# Tuning a minibinder for a Eubacterium helix-turn-helix protein

The target is a helix-turn-helix domain-containing protein from Eubacterium.

Target sequence: MFSDLVRHTQIDTKITQVELAEKLGIAQGHLSRDLKKDDFKESRMREIAEALGCELVIELRPKSTES

Starting binder: HNSFGLSKKELKEYKKIMKKYKKKVIKAKSKKELEKIAKGMIKEVKKELPDEGKKLKKEVMALIAYSDPKDLKYNLIAIANRVIDQ

Modelled complex:
Amino acid sequence: MFSDLVRHTQIDTKITQVELAEKLGIAQGHLSRDLKKDDFKESRMREIAEALGCELVIELRPKSTES
Amino acid sequence: HNSFGLSKKELKEYKKIMKKYKKKVIKAKSKKELEKIAKGMIKEVKKELPDEGKKLKKEVMALIAYSDPKDLKYNLIAIANRVIDQ
Repeated sequence: MFSDLVRHTQIDTKITQVELAEKLGIAQGHLSRDLKKDDFKESRMREIAEALGCELVIELRPKSTES
Repeated sequence: HNSFGLSKKELKEYKKIMKKYKKKVIKAKSKKELEKIAKGMIKEVKKELPDEGKKLKKEVMALIAYSDPKDLKYNLIAIANRVIDQ
């Protein structure tokens, strides 16, 4: 889930929700509620990734039919 | 370079405090416990590094006010790492 990815990335990038909300131009309470809901459009996910200093990569991988 | 503007001695002390509290944050199992740890961290930093403790208090109290329990743990670890990794 994207919100858990944000939380783990915060540890590595040393960015708190206070700082992330500030970079996104929203209130911290607003960010906290959005992270709890965890229902982001792709464009919003890319904005959050950029604020964390990251690139968002989305992949579709074929299911393995062999073992 | 030292993004806190601290002497080597001051930074070493700040790291020591934040390593201690990071261990406590990782082990905590409730928001109430995390809040107690965070307030203790602020108090100890303010005692040794008053200006840094004042800045820390502002950010940490905002995190306490608006974070879910899960988020508070991650946010406090992020703050600790910001110091430890200097």

All structures and binding effects described here are predicted by computer, not measured in a laboratory.

## Round 1

What does E59D+Y66F do to the starting binder? The pair is predicted to be very harmful. In the binder's helix 3, E59 hydrogen-bonds to target T16 and touches V18, while Y66 lies against target Q28 and G29. With a shorter acid and no ring hydroxyl, the binder has no reliable placement on the target. Either mutation could be responsible, and the starting design remains the current lead.

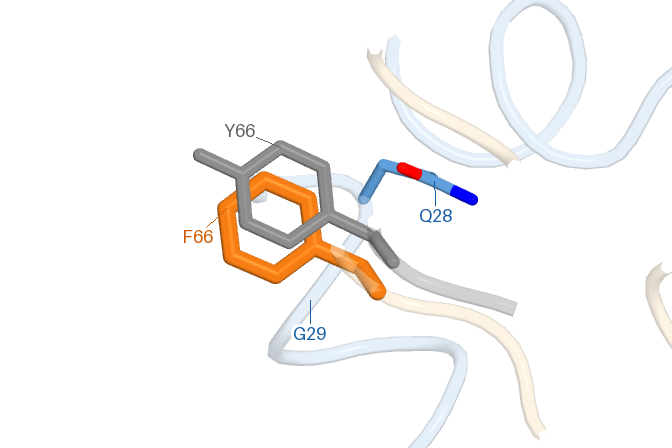
Y66F near target Q28 and G29, with the old side chain in gray, the new one in orange and target residues in blue. The close-ups each come from a single predicted structure, whose polar contacts are dashed; some don't hold up in repeat predictions, and the text doesn't count them.

## Round 2

How does L63R+A78P fare? Predicted affinity is far lower. Binder L63 rests against target T16 and V18, and binder A78 against target K14, but the variant finds no convincing bound position. A charge on a nonpolar contact and a proline within helix 4 are both plausible causes.

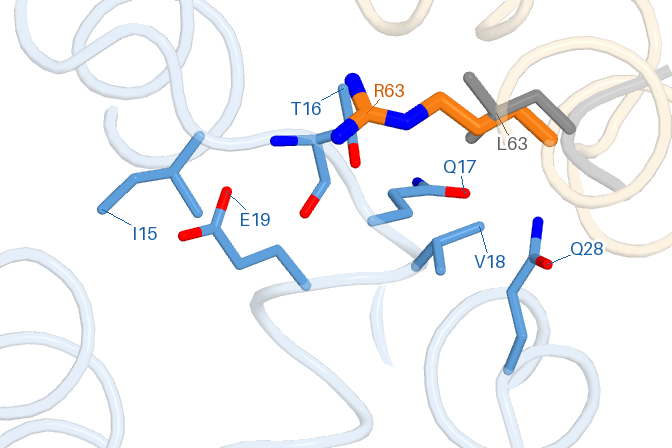
L63R overlaid on the earlier pose, near target T16, V18 and E19.

## Round 3

What about D71Y? This mutation is predicted to be very harmful. Binder D71 forms a salt bridge with target R7 and a hydrogen bond with target Q17. A bulky, neutral tyrosine cannot pair with that charge, which may explain why the modelled complex becomes uncertain.

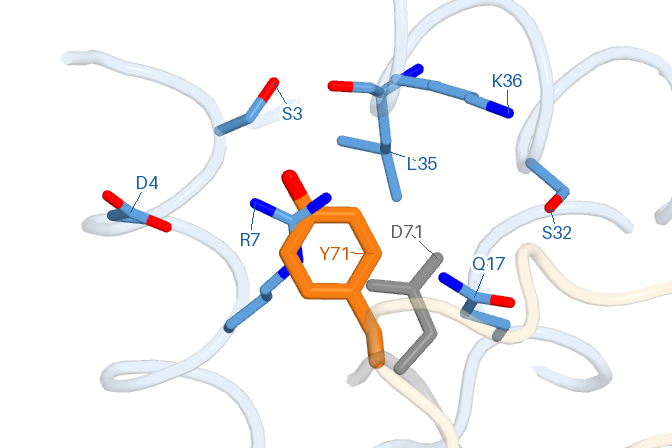
D71Y overlaid on the earlier pose, near target R7, Q17 and L35.

## Round 4

What happens with I77M? Predicted affinity is higher, and this design becomes the current lead. Both side chains reach from helix 4 to target I11. Flexible methionine may fit that hydrophobic neighbor more comfortably than branched isoleucine, though the contacts alone do not explain the gain.

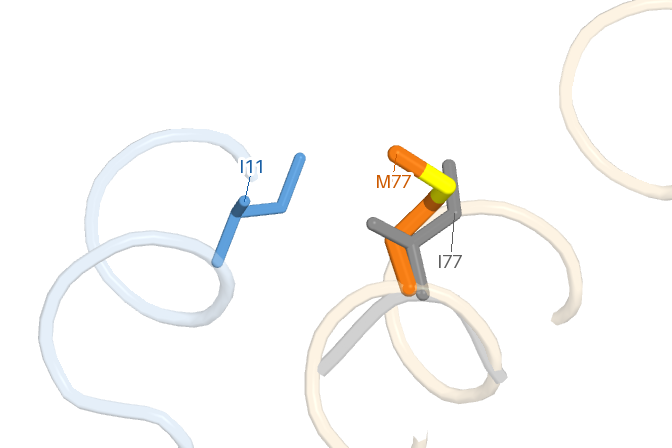
I77M beside target I11.

## Round 5

How does the current lead respond to S67F+P69Y? The pair is predicted to be helpful, and both mutations are carried forward. In the loop before helix 4, binder S67 only grazes target Q17, Q28 and S32, whereas F67 settles against them. Neither proline nor tyrosine at binder position 69 makes a lasting target contact.

Elsewhere, binder D68 gains a salt bridge to target K36 and binder N75 a hydrogen bond to target Q17, while binder A62 loses its backbone hydrogen bond to target Q28. The phenyl ring plausibly fills space that serine leaves open, but P69Y may contribute too.

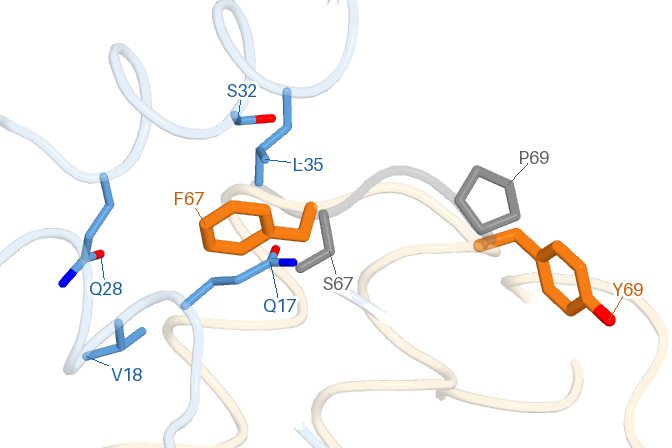
S67F+P69Y shown with target Q17, Q28 and S32.

## Round 6

What is the effect of N81L? It is predicted to be harmless, with no clear gain, so N81 stays. This helix 4 asparagine hydrogen-bonds to the backbone of target I11 and touches K14. Leucine leans on both without the hydrogen bond, and binder M77 loses touch with target I11. The new nonpolar contact may offset those losses.

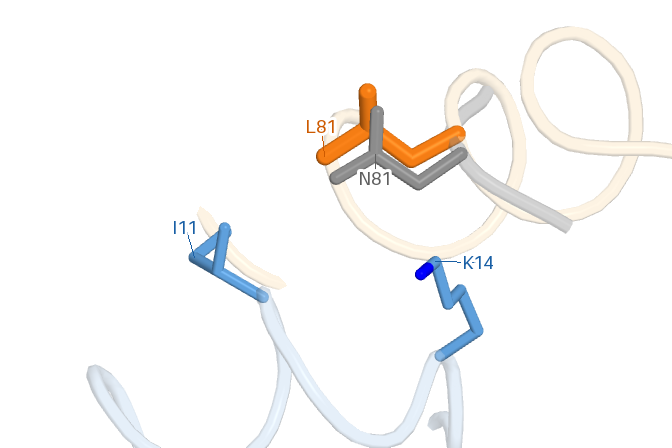
N81L beside target I11 and K14.

## Round 7

Where does F67H+I79A take the design? Its predicted affinity is far lower. Binder H67 hydrogen-bonds to target Q17, Q28 and S32, but lacks phenylalanine's snug fit against Q28. In helix 4, binder I79 rests on target T16, which alanine hardly reaches, and binder R82 loses its hydrogen bond to the target K14 backbone. The mutations cannot be judged separately here, but new hydrogen bonds evidently do not guarantee a gain.

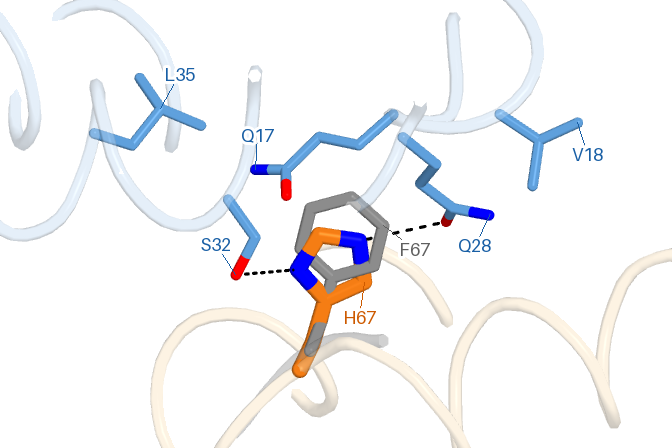
F67H among target Q17, Q28 and S32.

## Round 8

And F67V+I79V, at the same positions? This pair is predicted to be very harmful. Binder V67 only skims target Q17, Q28 and S32, and binder V79 largely withdraws from target T16. Binder D71 also loses its close fit against target R7 and Q17, along with its hydrogen bond to Q17. Shrinking these side chains seems to loosen neighboring contacts too.

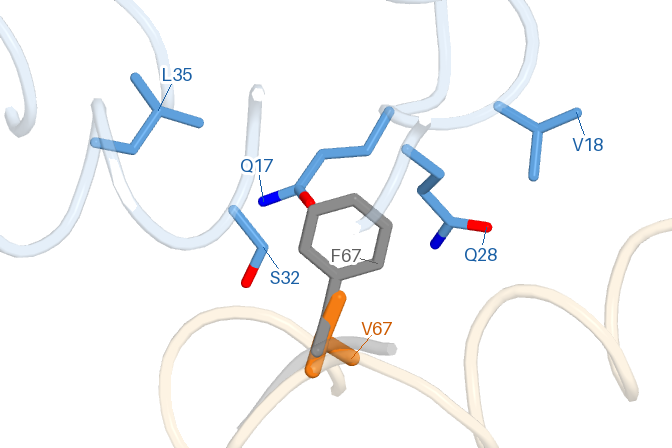
F67V among target Q17, Q28 and S32.

## Round 9

What does I79V do alone? Predicted affinity is about the same, and the current lead keeps I79. Valine gives up most of the contact with target T16 at no evident cost. That points to F67V, alone or in combination, as the source of the loss in round 8.

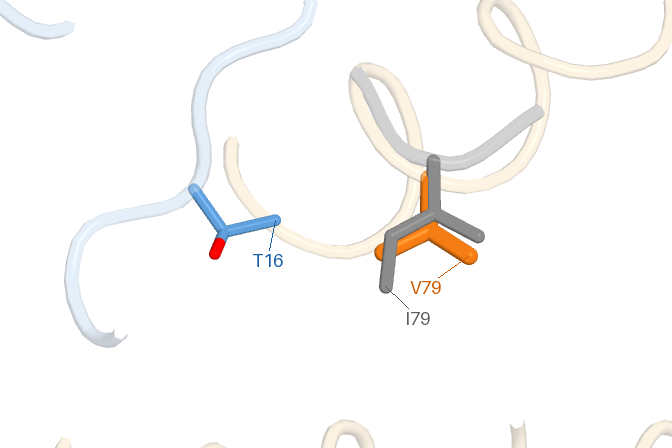
I79V beside target T16.

## Round 10

How does Y74N turn out? It is predicted to be very harmful. From helix 4, Y74 spreads across target R7, H8 and I11 and hydrogen-bonds to H8. Asparagine is probably too small to cover that surface, and the variant has no dependable docking arrangement.

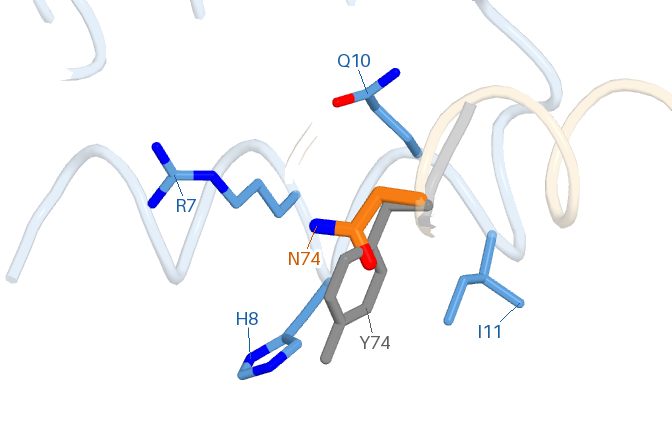
Y74N overlaid on the earlier pose, near target R7, H8 and I11.

## Round 11

What follows from F67D? Predicted affinity is far lower. Binder F67 covers target Q17, Q28 and S32, whereas with aspartate the binder cannot be placed with any certainty. Polar as these target residues are, they appear to prefer a broad ring to a small charge that is costly to remove from water.

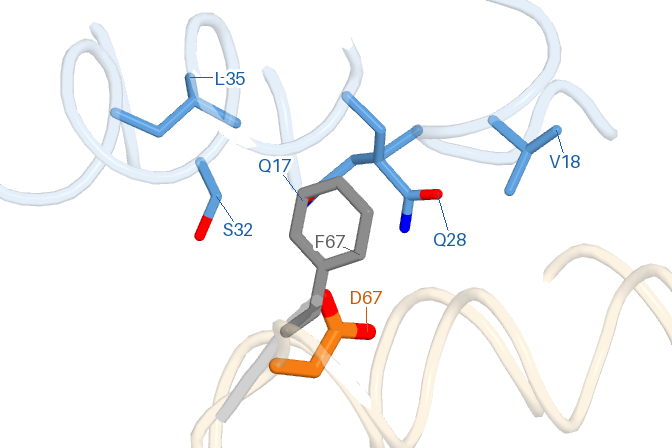
F67D with target Q17, Q28 and S32.

## Round 12

What does K70I bring? The mutation is predicted to be helpful and joins the current lead. Binder K70, early in helix 4, forms a salt bridge with target D4 but also lies against the positively charged target R7. Isoleucine gives up the bridge and keeps the R7 contact. Relief from like-charge repulsion may outweigh the lost pairing.

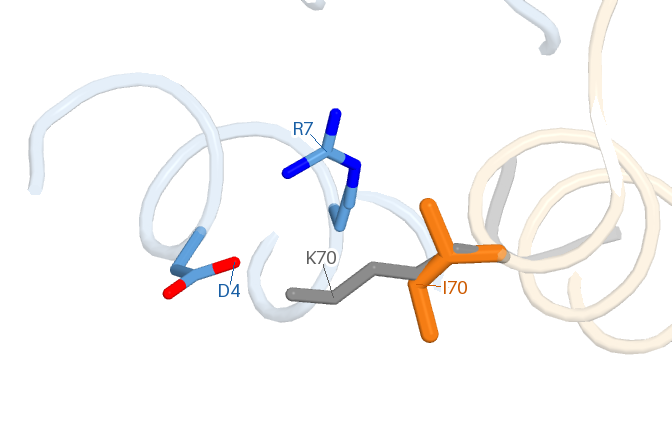
K70I beside target D4 and R7.

## Round 13

How does E59Q compare with the current lead? Its predicted affinity is far lower. Binder E59 sits near the like-charged target E19, and glutamine removes that repulsion. However, it merely brushes E19 and loses the hydrogen bond to target T16 and the contact with V18. Binder F67 also slips from target Q28, and binder N75 from target T16. Here the charged residue's contacts seem worth more than the repulsion costs.

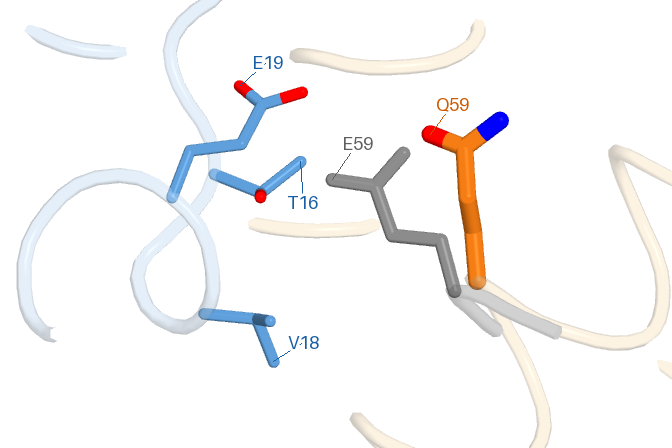
E59Q near target T16, V18 and E19.

## Round 14

What does I79V do now that the binder carries I70? It is predicted to be harmless, and it is not adopted. Valine again scarcely reaches target T16, and binder N75 loses its contact there too, suggesting some slack in this part of the interface.

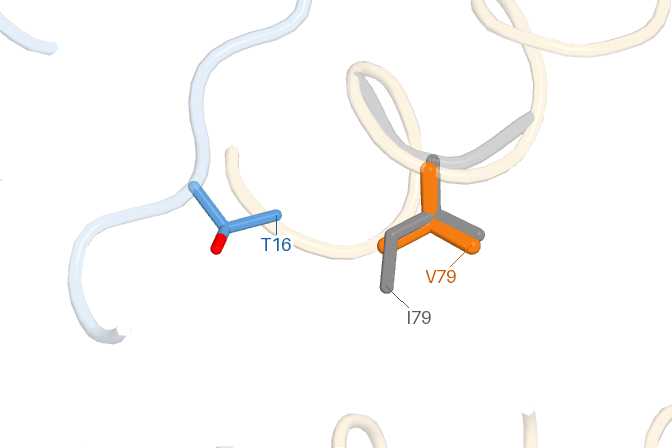
I79V next to target T16.

## Round 15

What comes of R82Q? Predicted affinity is lower. Like arginine, glutamine at this helix 4 position touches target K14 and hydrogen-bonds to its backbone, but it cannot keep the salt bridge to target E19. Binder L63 and N75 also lose contact with target T16. The missing charge pair is a likely cause.

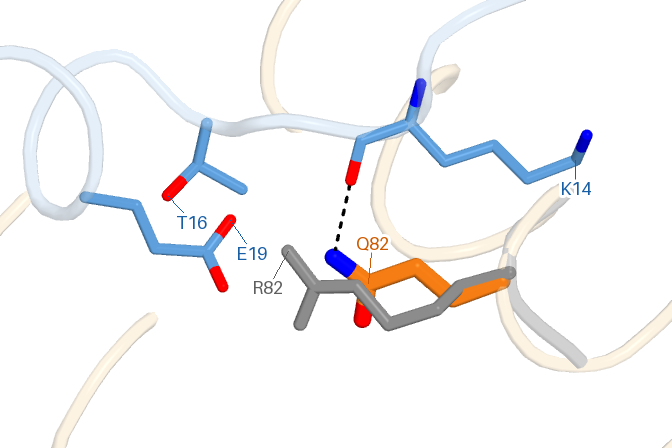
R82Q near target K14, T16 and E19.

## Round 16

How does the binder take I70T? The mutation is predicted to be very harmful. Both residues touch target R7, so the contacts do not explain the drop. Perhaps the smaller, more polar threonine covers the arginine's hydrocarbon stem less well.

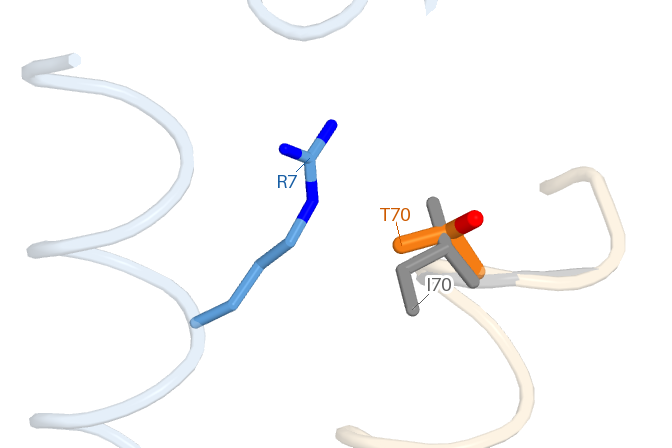
I70T beside target R7.

## Round 17

What about K23P+I79V? Predicted affinity is essentially unchanged, and the current lead stands. Binder position 23, in helix 1, has no persistent target contact with either residue. Binder V79 and N75 again ease away from target T16, while binder E59 no longer sits close to target E19. Proline often disrupts helices, but no net penalty shows here.

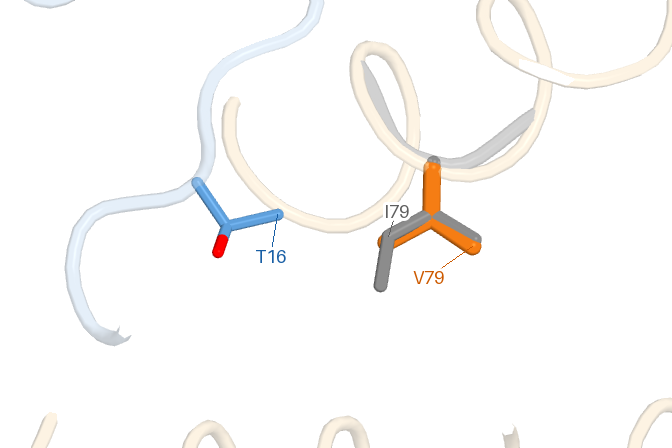
I79V shown with target T16.

## Round 18

What results from D71L? Predicted affinity is far lower. Leucine can form neither aspartate's salt bridge to target R7 nor its hydrogen bond to target Q17, and no trustworthy bound structure emerges. Together with D71Y, this suggests that the site needs a compact acid.

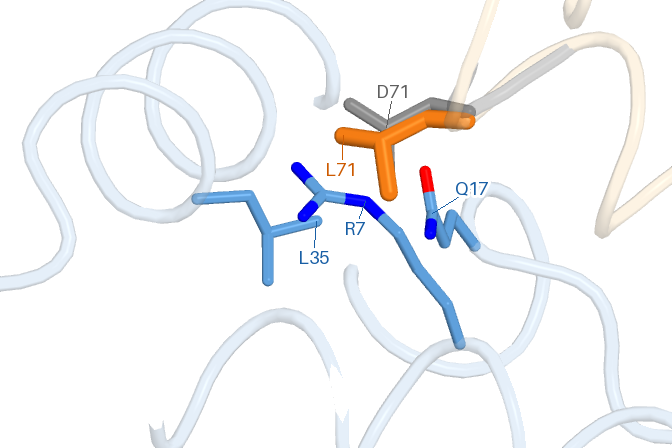
D71L overlaid on the earlier pose, near target R7, Q17 and L35.

## Round 19

How does N81D fare? It is predicted to be very harmful. Aspartate still touches target K14 but cannot donate asparagine's hydrogen bond to the target I11 backbone. Since leucine loses that bond harmlessly, the likelier problem is a negative charge placed near a backbone carbonyl oxygen.

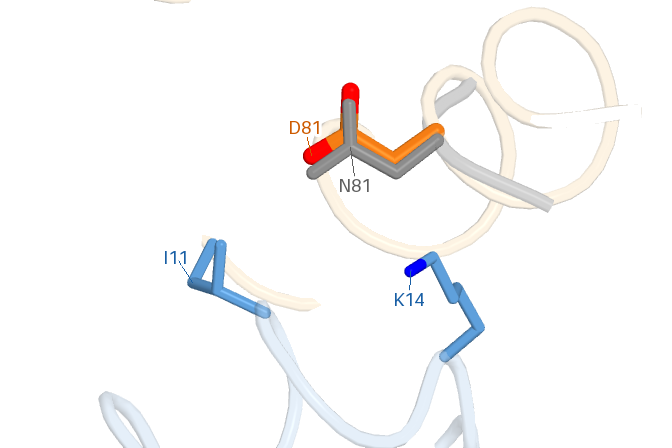
N81D beside target I11 and K14.

## The resulting design

The best design comes from round 12 and carries S67F+P69Y+K70I+I77M. Its predicted affinity is far higher than the starting binder's, and its interface is modelled with confidence.

Final binder: HNSFGLSKKELKEYKKIMKKYKKKVIKAKSKKELEKIAKGMIKEVKKELPDEGKKLKKEVMALIAYFDYIDLKYNLMAIANRVIDQ

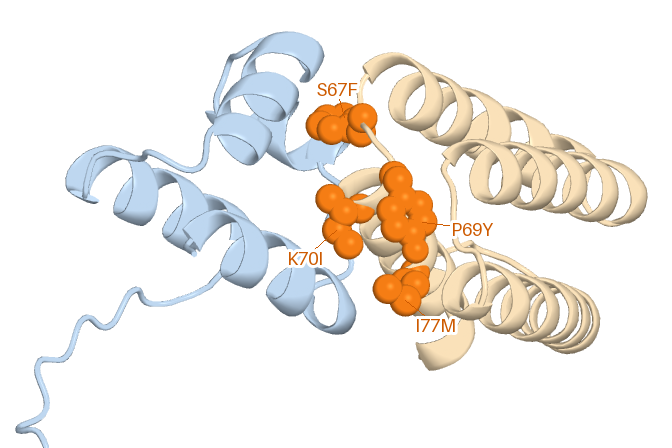
The whole final complex, with the target in pale blue, the binder in pale orange and side chains that differ from the start as orange spheres.

## What this target wants from a binder

The predictions favor an interface built on binder helix 4. Around target R7, they favor hydrophobic isoleucine at binder position 70, aspartate at 71 for the salt bridge, and a broad tyrosine at 74. Further along, binder M77 suits target I11, and positively charged binder R82 suits target E19. Binder position 81 accepts neutral asparagine or leucine, and 79 accepts isoleucine or valine. Binder N75 and D85 add polar contacts, though no round tests them.

On the preceding loop and helix 3, the predictions favor phenylalanine at binder position 67, against target Q17, Q28 and S32, and glutamate at 59, reaching target T16. Binder L63 and Y66, like A78 in helix 4, make close contacts but are only mutated in pairs, so their individual importance is uncertain.

The predictions argue against small side chains at binder positions 67 and 74, lysine or threonine at 70, aspartate at 81, and removing the charges at 59, 71 or 82.